Q: The target is peptide-methionine (R)-S-oxide reductase: MVEKIEKSEEEWKQILSRDEFLVLRKKGTEPAFTGKYYDLKEKGTYLCAACGQELFSSEDKYDSGTGWPSFTKPISEDRVIRKVDNSYFMQRTEVLCSRCGSHLGHVFDDGPKPTGERFCMNSISLDFKKEE

The starting binder is a nanobody, numbered sequentially along its chain: QVQLVESGGGLVQPGGSLRLSCAASGFTVEDYDMAWFRQAPGKEREGVSWLSALFDRATYVDSVKDRFTISRHNANNTVYLQMNMLKPEDTAIYYCAAYDYRLGPPRSHDEYYWGQGTQVTVSS

Structure prediction before any mutation:
């Protein structure tokens, strides 16, 4: 069970960089191929940039060719919250950090086996902790 | 109907300059992520420059940084790519692309709107 962190949006605005706030709290999306992590190959763990919760392992990362960092699954299902969004006559599923509620990206059903899922994340929503 | 029309390509000598235009209709260019891609003969299409609507910021691949400038002109709903100090390796078809970032990340670049492209040839 993940212990929640609650801060006001003004508190988050003071802690996060402008770009981080716009993505993590205001649900922005970075342009493809501009982020730090879409082509990173190093072993390690991806953390929520807002709260530091471990979210994804490099072992579950793959090159989707989309220009966003892509994962087949989170480290554990309790690290993320999935929210269905039916906006724009398209069904999309938003992925949030379960600890702080920050926007991470979306999950799609076009991923590789065995999960069939592609967690398409914003690099700005993630920090990387290199494996030692 | 979203439409993107590129113009301004042509033949130029190394070291020269060109300004590409992308006239947009069906949406307002300041509300969309705008980008330039290029495709050299026998190569895959690659990103060159992006103008983020959310961040109001330009980004460039390293090979064109400090030589190319992406900009937009809202009054005529047009995006530009100013290309200076052109090199033979810049020879390609240049494509304008647009994406409504409020939809979240696309599944692929097929969800982008694309222009038909304009040829840039830098002769040695």
């Amino acid at each position: 069970m993940v212990e929640k962190i609650e801060k006001s949006e003004e508190e988050w605005k003071q802690i996060l960089s402008r770009d981080e706030f716009l993505v993590l709290r205001k649900k922005g999306t970075e342009p493809a191929f501009t982020g730090k992590y879409y082509d990173l190959k190093e072993k390690g763990t991806y953390l929520c940039a807002a709260c530091g919760q471990e979210l994804f392992s490099s072992e579950d990362k793959y090159d989707s060719g989309t220009g966003w960092p892509s994962f087949t699954k989170p480290i554990s299902e309790d690290r993320v919250i999935r929210k269905v969004d039916n906006s724009y006559f398209m069904q999309r599923t938003e992925v949030l950090c379960s600890r702080c509620g920050s926007h991470l990206g979306h999950v799609f059903d076009d991923g590789p086996k065995p999960t069939g899922e592609r967690f398409c994340m914003n690099s700005i929503s993630l920090d990387f902790k290199k494996e030692e | 109907q979203v439409q993107l029309v590129e113009s301004g390509g042509g033949l130029v000598q190394p070291g020269g300059s060109l300004r590409l235009s992308c006239a947009a209709s069906g949406f307002t260019v300041e509300d969309y992520d705008m980008a330039w891609f290029r495709q050299a003969p026998g190569k895959e299409r690659e990103g060159v420059s992006w103008l983020s609507a959310l961040f109001d910021r330009a980004t460039y691949v390293d090979s064109v940084k400090d030589r190319f400038t992406i900009s937009r002109h809202n009054a005529n709903n047009t995006v530009y790519l100013q290309m200076n100090m052109l090199k033979p390796e810049d020879t390609a078809i240049y494509y304008c692309a647009a994406y409504d970032y409020r939809l979240g990340p696309p599944r692929s670049h097929d969800e982008y709107y694309w222009g038909q492209g304009t040829q840039v040839t830098v002769s040695s």

A: Every structure and binding outcome discussed here is computed, not measured.

Q: In the first trial, the binder has methionine in place of Pro105 and glutamate in place of Asp110. Is that harmful or helpful?

A: Very helpful, the predictions say, and this variant becomes the incumbent. In CDR3, Pro105 lies against the target's Thr29, Trp68, His106 and Cys120. Methionine keeps those neighbors and the backbone hydrogen bond to target Arg92, and also reaches target Gly105, Met121 and Asn122. Binder position 110 has no lasting contact either way. A longer, flexible side chain plausibly fills the pocket better, though the changes are not tested separately.

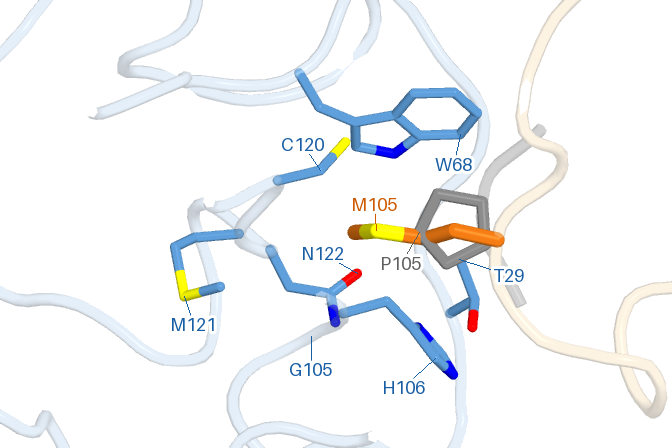
Methionine in place of Pro105 near target Trp68, Cys120 and Met121, with the old side chain gray, the new one orange and target residues blue. In every panel, a dashed line is a polar contact in that particular model; a bond that most other predictions lack is treated as absent in the text.

Q: Tell me if asparagine in place of Asp33, with tryptophan in place of Ser52, compromises binding.

A: Yes, predicted binding is compromised, so the incumbent stays. Asp33 in CDR1 grazes target Thr29 and Pro31, whereas asparagine makes no consistent contact. At 52 in CDR2, tryptophan meets only target Pro31, as serine does, so its bulk seems to buy nothing.

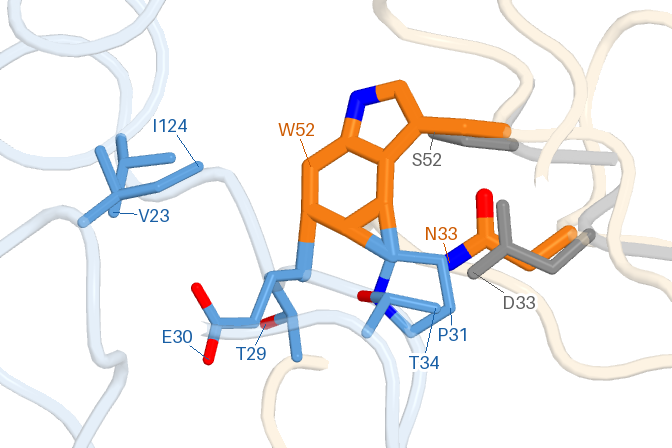
Tryptophan in place of Ser52 and asparagine in place of Asp33, near target Thr29 and Pro31.

Q: Does the variant with tyrosine in place of Leu103 and leucine in place of Pro106 enhance binding?

A: No, it greatly reduces predicted binding. Tyrosine keeps leucine's contacts with target Tyr88 and Arg92 and adds Met90. At 106, however, proline rests on target Trp68, and leucine gives that up, merely brushing other residues. Losing a rigid ring against an aromatic face may be the larger cost.

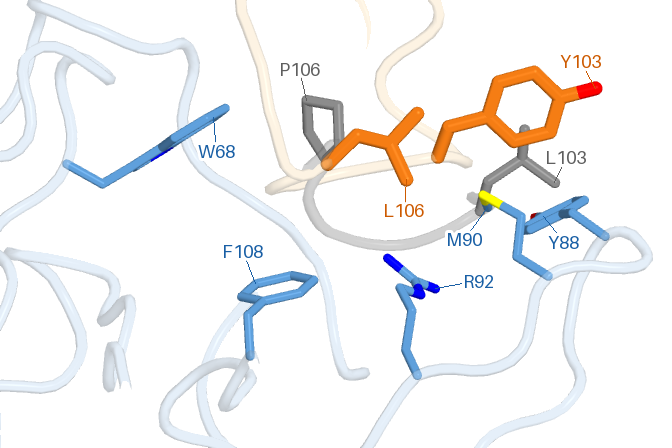
Tyrosine in place of Leu103 and leucine in place of Pro106, with target Trp68, Tyr88 and Met90.

Q: Do phenylalanine in place of Tyr99 and methionine in place of Leu103 make this a weaker binder?

A: Yes, weaker in the predictions. Both rings at 99 only skim target Arg92, while methionine keeps leucine's contacts and adds target Met90. The contacts don't explain the decline.

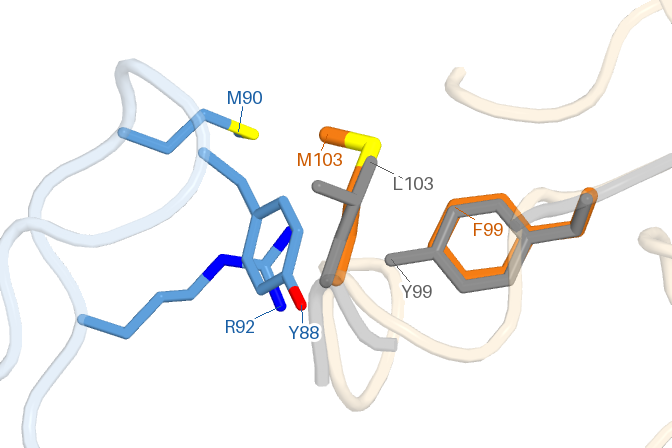
Methionine in place of Leu103 and phenylalanine in place of Tyr99, beside target Tyr88, Met90 and Arg92.

Q: If arginine in place of Leu103 and glutamate in place of Tyr112 were the only differences from the incumbent, would binding remain the same?

A: No, it is predicted to increase, and both changes join the incumbent. Arginine still lies against target Tyr88, a pairing that suits a cation and an aromatic ring, but loses the backbone hydrogen bond to Arg92. Glutamate gives up Tyr112's faint contact with target Ala32 and Trp68.

Elsewhere, binder His109 gains contact with target Trp68 and a hydrogen bond to the backbone of Thr66, and binder Trp50 regains one to target Ala32's backbone. Binder Arg107 loses its salt bridge to target Asp110. The loop may settle better overall, but neither change can claim the credit.

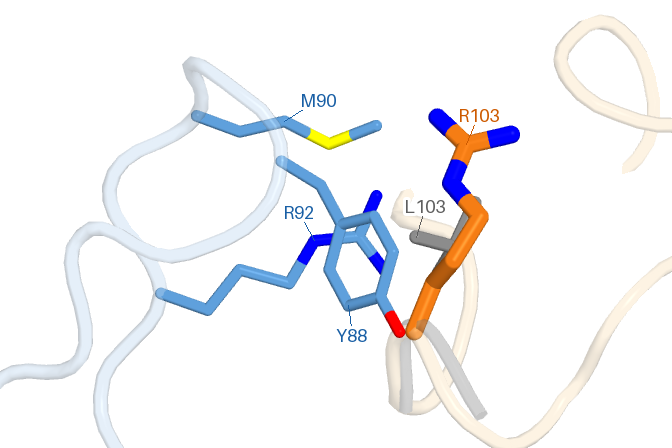
Arginine in place of Leu103, with target Tyr88, Met90 and Arg92.

Q: Is glutamate in place of Arg103, with isoleucine in place of Arg107, harmful or helpful?

A: Very harmful, apparently: the predictions find no reliable binding arrangement. In the incumbent, Arg107 lies against target Phe108, forms a salt bridge with Asp109 and hydrogen-bonds through its backbone to Arg118. Isoleucine cannot form that bridge, and glutamate reverses the charge beside target Tyr88. Either could matter.

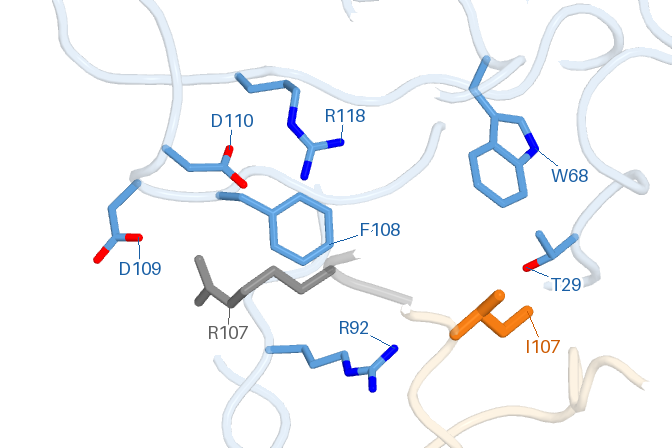
Isoleucine in place of Arg107, laid onto the incumbent's pose near target Phe108, Asp109 and Arg118.

Q: Tell me if valine in place of Tyr99, with glycine in place of Arg107, compromises binding.

A: Yes, it is expected to. In this incumbent Tyr99 hydrogen-bonds to target Arg92, which valine's side chain cannot do. Glycine loses the salt bridge and only skims target Phe108 and Arg118, while binder His109 loses its hold on target Trp68 and its bond to Thr66. CDR3 seems to loosen at several points.

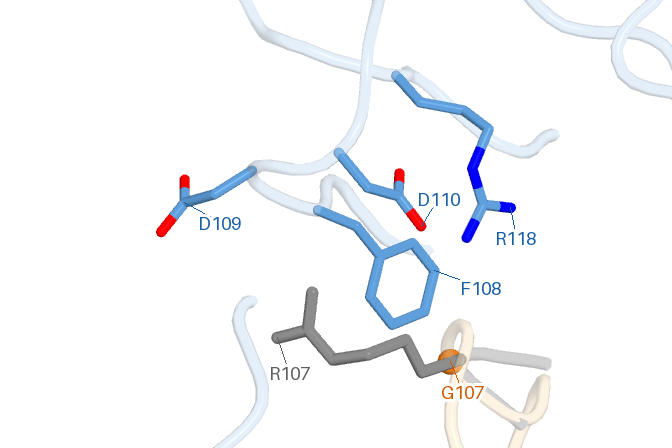
Glycine in place of Arg107, with target Phe108, Asp109 and Arg118.

Q: Does the variant with leucine in place of Arg103 and tyrosine in place of Met105 enhance binding?

A: No, predicted binding falls sharply, and no dependable complex emerges. Leucine has already sat beside target Tyr88 in well-defined complexes, so suspicion falls on tyrosine. Its broad, stiff ring may not fit where methionine threads between target Trp68 and Cys120.

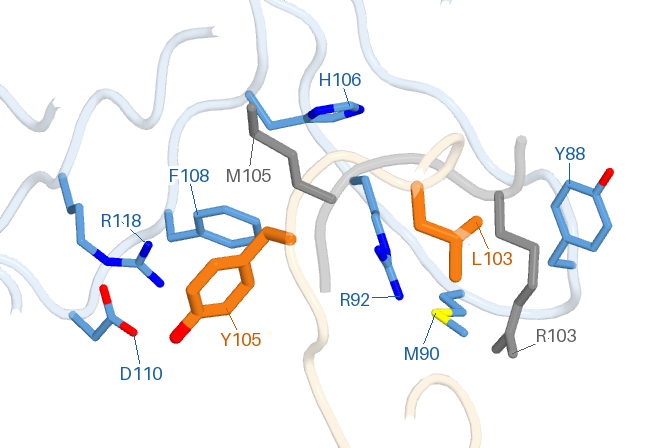
Tyrosine in place of Met105 and leucine in place of Arg103, laid onto the incumbent's pose near target Tyr88, Arg92 and His106.

Q: Do tyrosine in place of Asp33 and tyrosine in place of Phe55 make this a weaker binder?

A: Yes, much weaker in the predictions, with its placement uncertain. Phe55 in CDR2 nestles among target Asp19, Val23, Glu30, Pro31 and Ile124, where there may be no room for an added hydroxyl. A large ring at 33 could also crowd target Thr29 and Pro31.

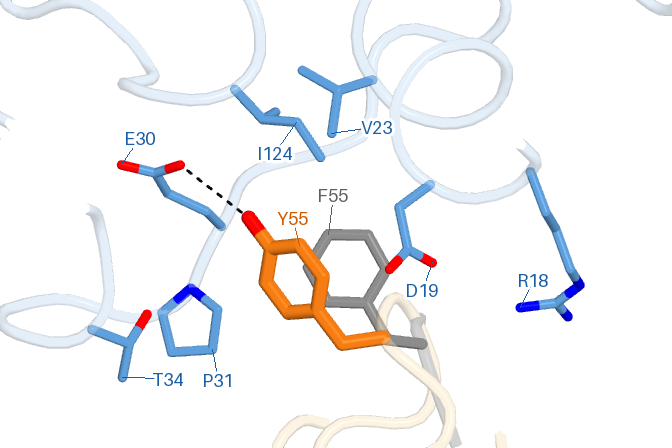
Tyrosine in place of Phe55, with target Asp19, Val23, Pro31 and Ile124.

Q: If tryptophan in place of Phe55 and leucine in place of Arg57 were the only differences, would binding remain the same?

A: No, predicted binding would drop steeply. Tryptophan gains target Leu22 and Thr29 but loses Asp19 and Ile124, suggesting that the larger ring sits differently. Leucine forfeits Arg57's salt bridge to target Asp19 and finds no stable substitute. Binder Leu54 also leaves target Gly28.

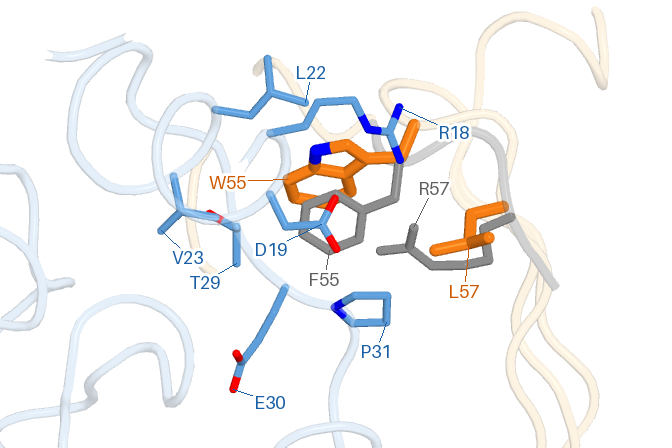
Tryptophan in place of Phe55 and leucine in place of Arg57, near target Asp19, Leu22 and Val23.

Q: Is serine in place of Phe55, with arginine in place of Pro106, harmful or helpful?

A: Strongly harmful, apparently, with no convincing predicted complex. Serine is probably too small and polar to fill the site by target Val23 and Ile124. Arginine also removes the proline resting on target Trp68, so the blame cannot be divided.

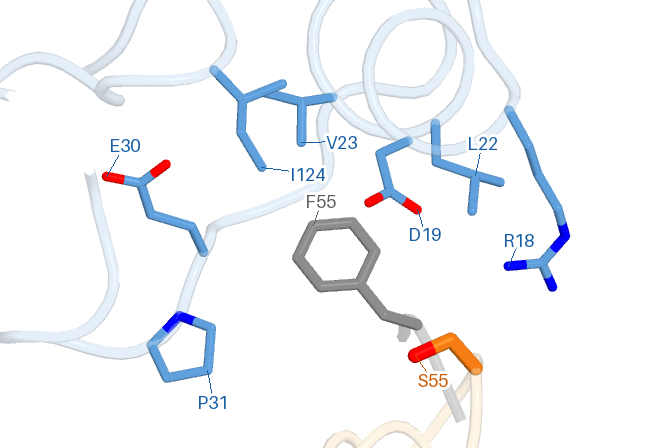
Serine in place of Phe55, laid onto the incumbent's pose among target Val23, Pro31 and Ile124.

Q: Tell me if isoleucine in place of Ser52, with tyrosine in place of Leu54, compromises binding.

A: Yes, severely, in the predictions. Isoleucine still meets target Pro31. Tyrosine keeps leucine's contacts with target Leu22 and Gly28 and adds hydrogen bonds to the backbones of Leu22 and Lys26. But binder Phe55 loses target Pro31, binder Trp50 loses its bond to target Ala32, and binder Arg57 nears the similarly charged target Arg18. The extra bulk may displace CDR2.

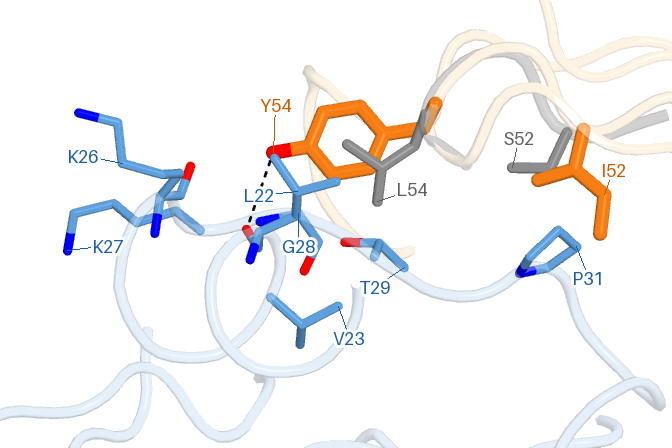
Tyrosine in place of Leu54 and isoleucine in place of Ser52, with target Leu22, Lys26 and Pro31.

Q: Does the variant with asparagine in place of Asp33 and lysine in place of Arg103 enhance binding?

A: No, predicted binding is far lower, and the binder has no trustworthy placement. Both changes look mild, and the old contacts explain little. Lysine lacks arginine's flat end for lying against target Tyr88, but uncharged residues at 103 have given defined complexes, and Asn33 has already appeared in a poorer variant.

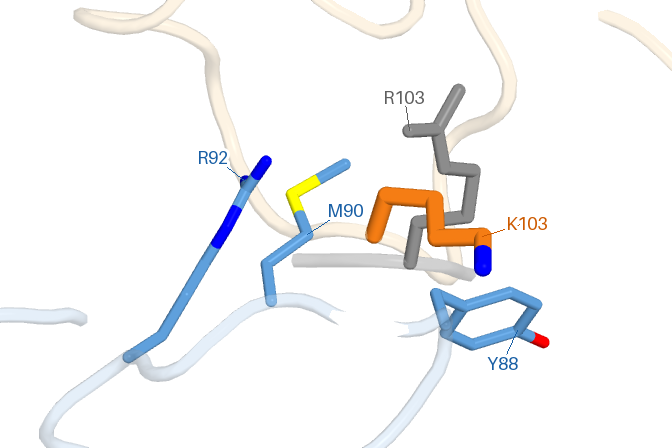
Lysine in place of Arg103, laid onto the incumbent's pose beside target Tyr88, Met90 and Arg92.

Q: Do asparagine in place of Ser52 and histidine in place of Tyr101 make this a weaker binder?

A: Yes, it is predicted to be weaker. Asparagine keeps target Pro31 and adds a hydrogen bond to the backbone of Thr29, while histidine loses Tyr101's light touch on that threonine. Binder Leu54 leaves target Gly28, and binder Phe55 trades target Asp19 for Leu22. Again, a new hydrogen bond may not repay disturbed packing.

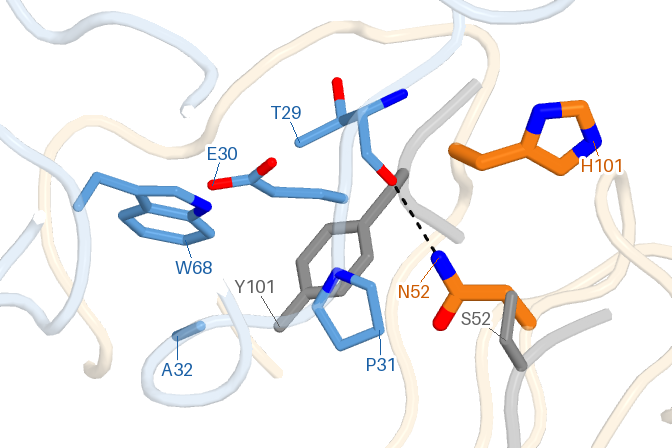
Asparagine in place of Ser52 and histidine in place of Tyr101, near target Thr29 and Pro31.

Q: If tyrosine in place of Arg102 and tyrosine in place of Pro106 were the only differences, would binding remain the same?

A: No, it is predicted to fall sharply, leaving no credible complex. Arg102 only grazes target Tyr88, so losing proline against target Trp68 is the likelier cause. Every variant replacing Pro106 fares far worse, though each carries another change.

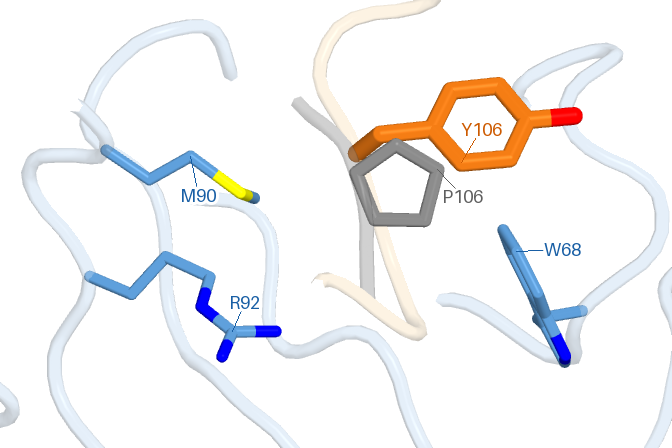
Tyrosine in place of Pro106, with target Trp68, Met90 and Arg92.

Q: Which design is best overall?

A: The incumbent from the fifth trial, carrying Arg103, Met105, Glu110 and Glu112. It has a confidently modelled interface and is predicted to bind far better than the start: QVQLVESGGGLVQPGGSLRLSCAASGFTVEDYDMAWFRQAPGKEREGVSWLSALFDRATYVDSVKDRFTISRHNANNTVYLQMNMLKPEDTAIYYCAAYDYRRGMPRSHEEEYWGQGTQVTVSS

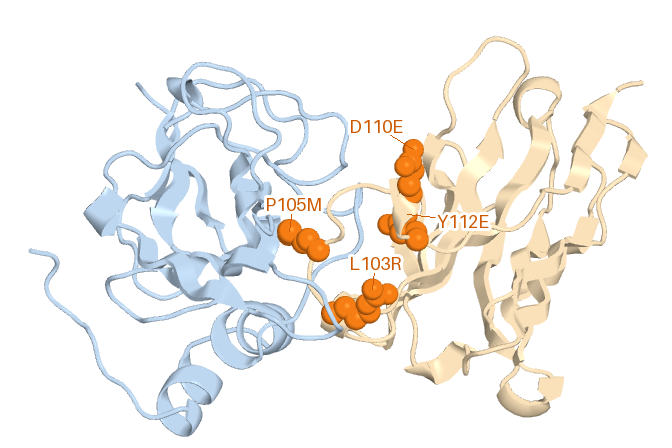
The whole final complex, with the target pale blue, the binder pale orange and side chains that differ from the start as orange spheres.

Q: What does this target want from a binder?

A: In CDR3, the predictions favor flexible, hydrophobic Met105 in the pocket by target Trp68 and Cys120, with rigid Pro106 and polar His109 against that tryptophan. They favor Arg103 beside target Tyr88, Arg107 bridging to target Asp109, and Tyr99 and Glu111 as polar partners for target Arg92.

In CDR2, they favor aromatic Trp50 on target Pro31 and Phe33, small Ser52, aliphatic Leu54, Phe55 against target Val23 and Ile124, and Arg57 paired with target Asp19.

With the caution that every change comes paired with another, they argue against replacing the binder's Asp33, Phe55 or Pro106, enlarging 52 or 54, putting tyrosine at 105, or removing the charge at 57 or 107. Added contacts appear to help little when neighboring residues lose theirs.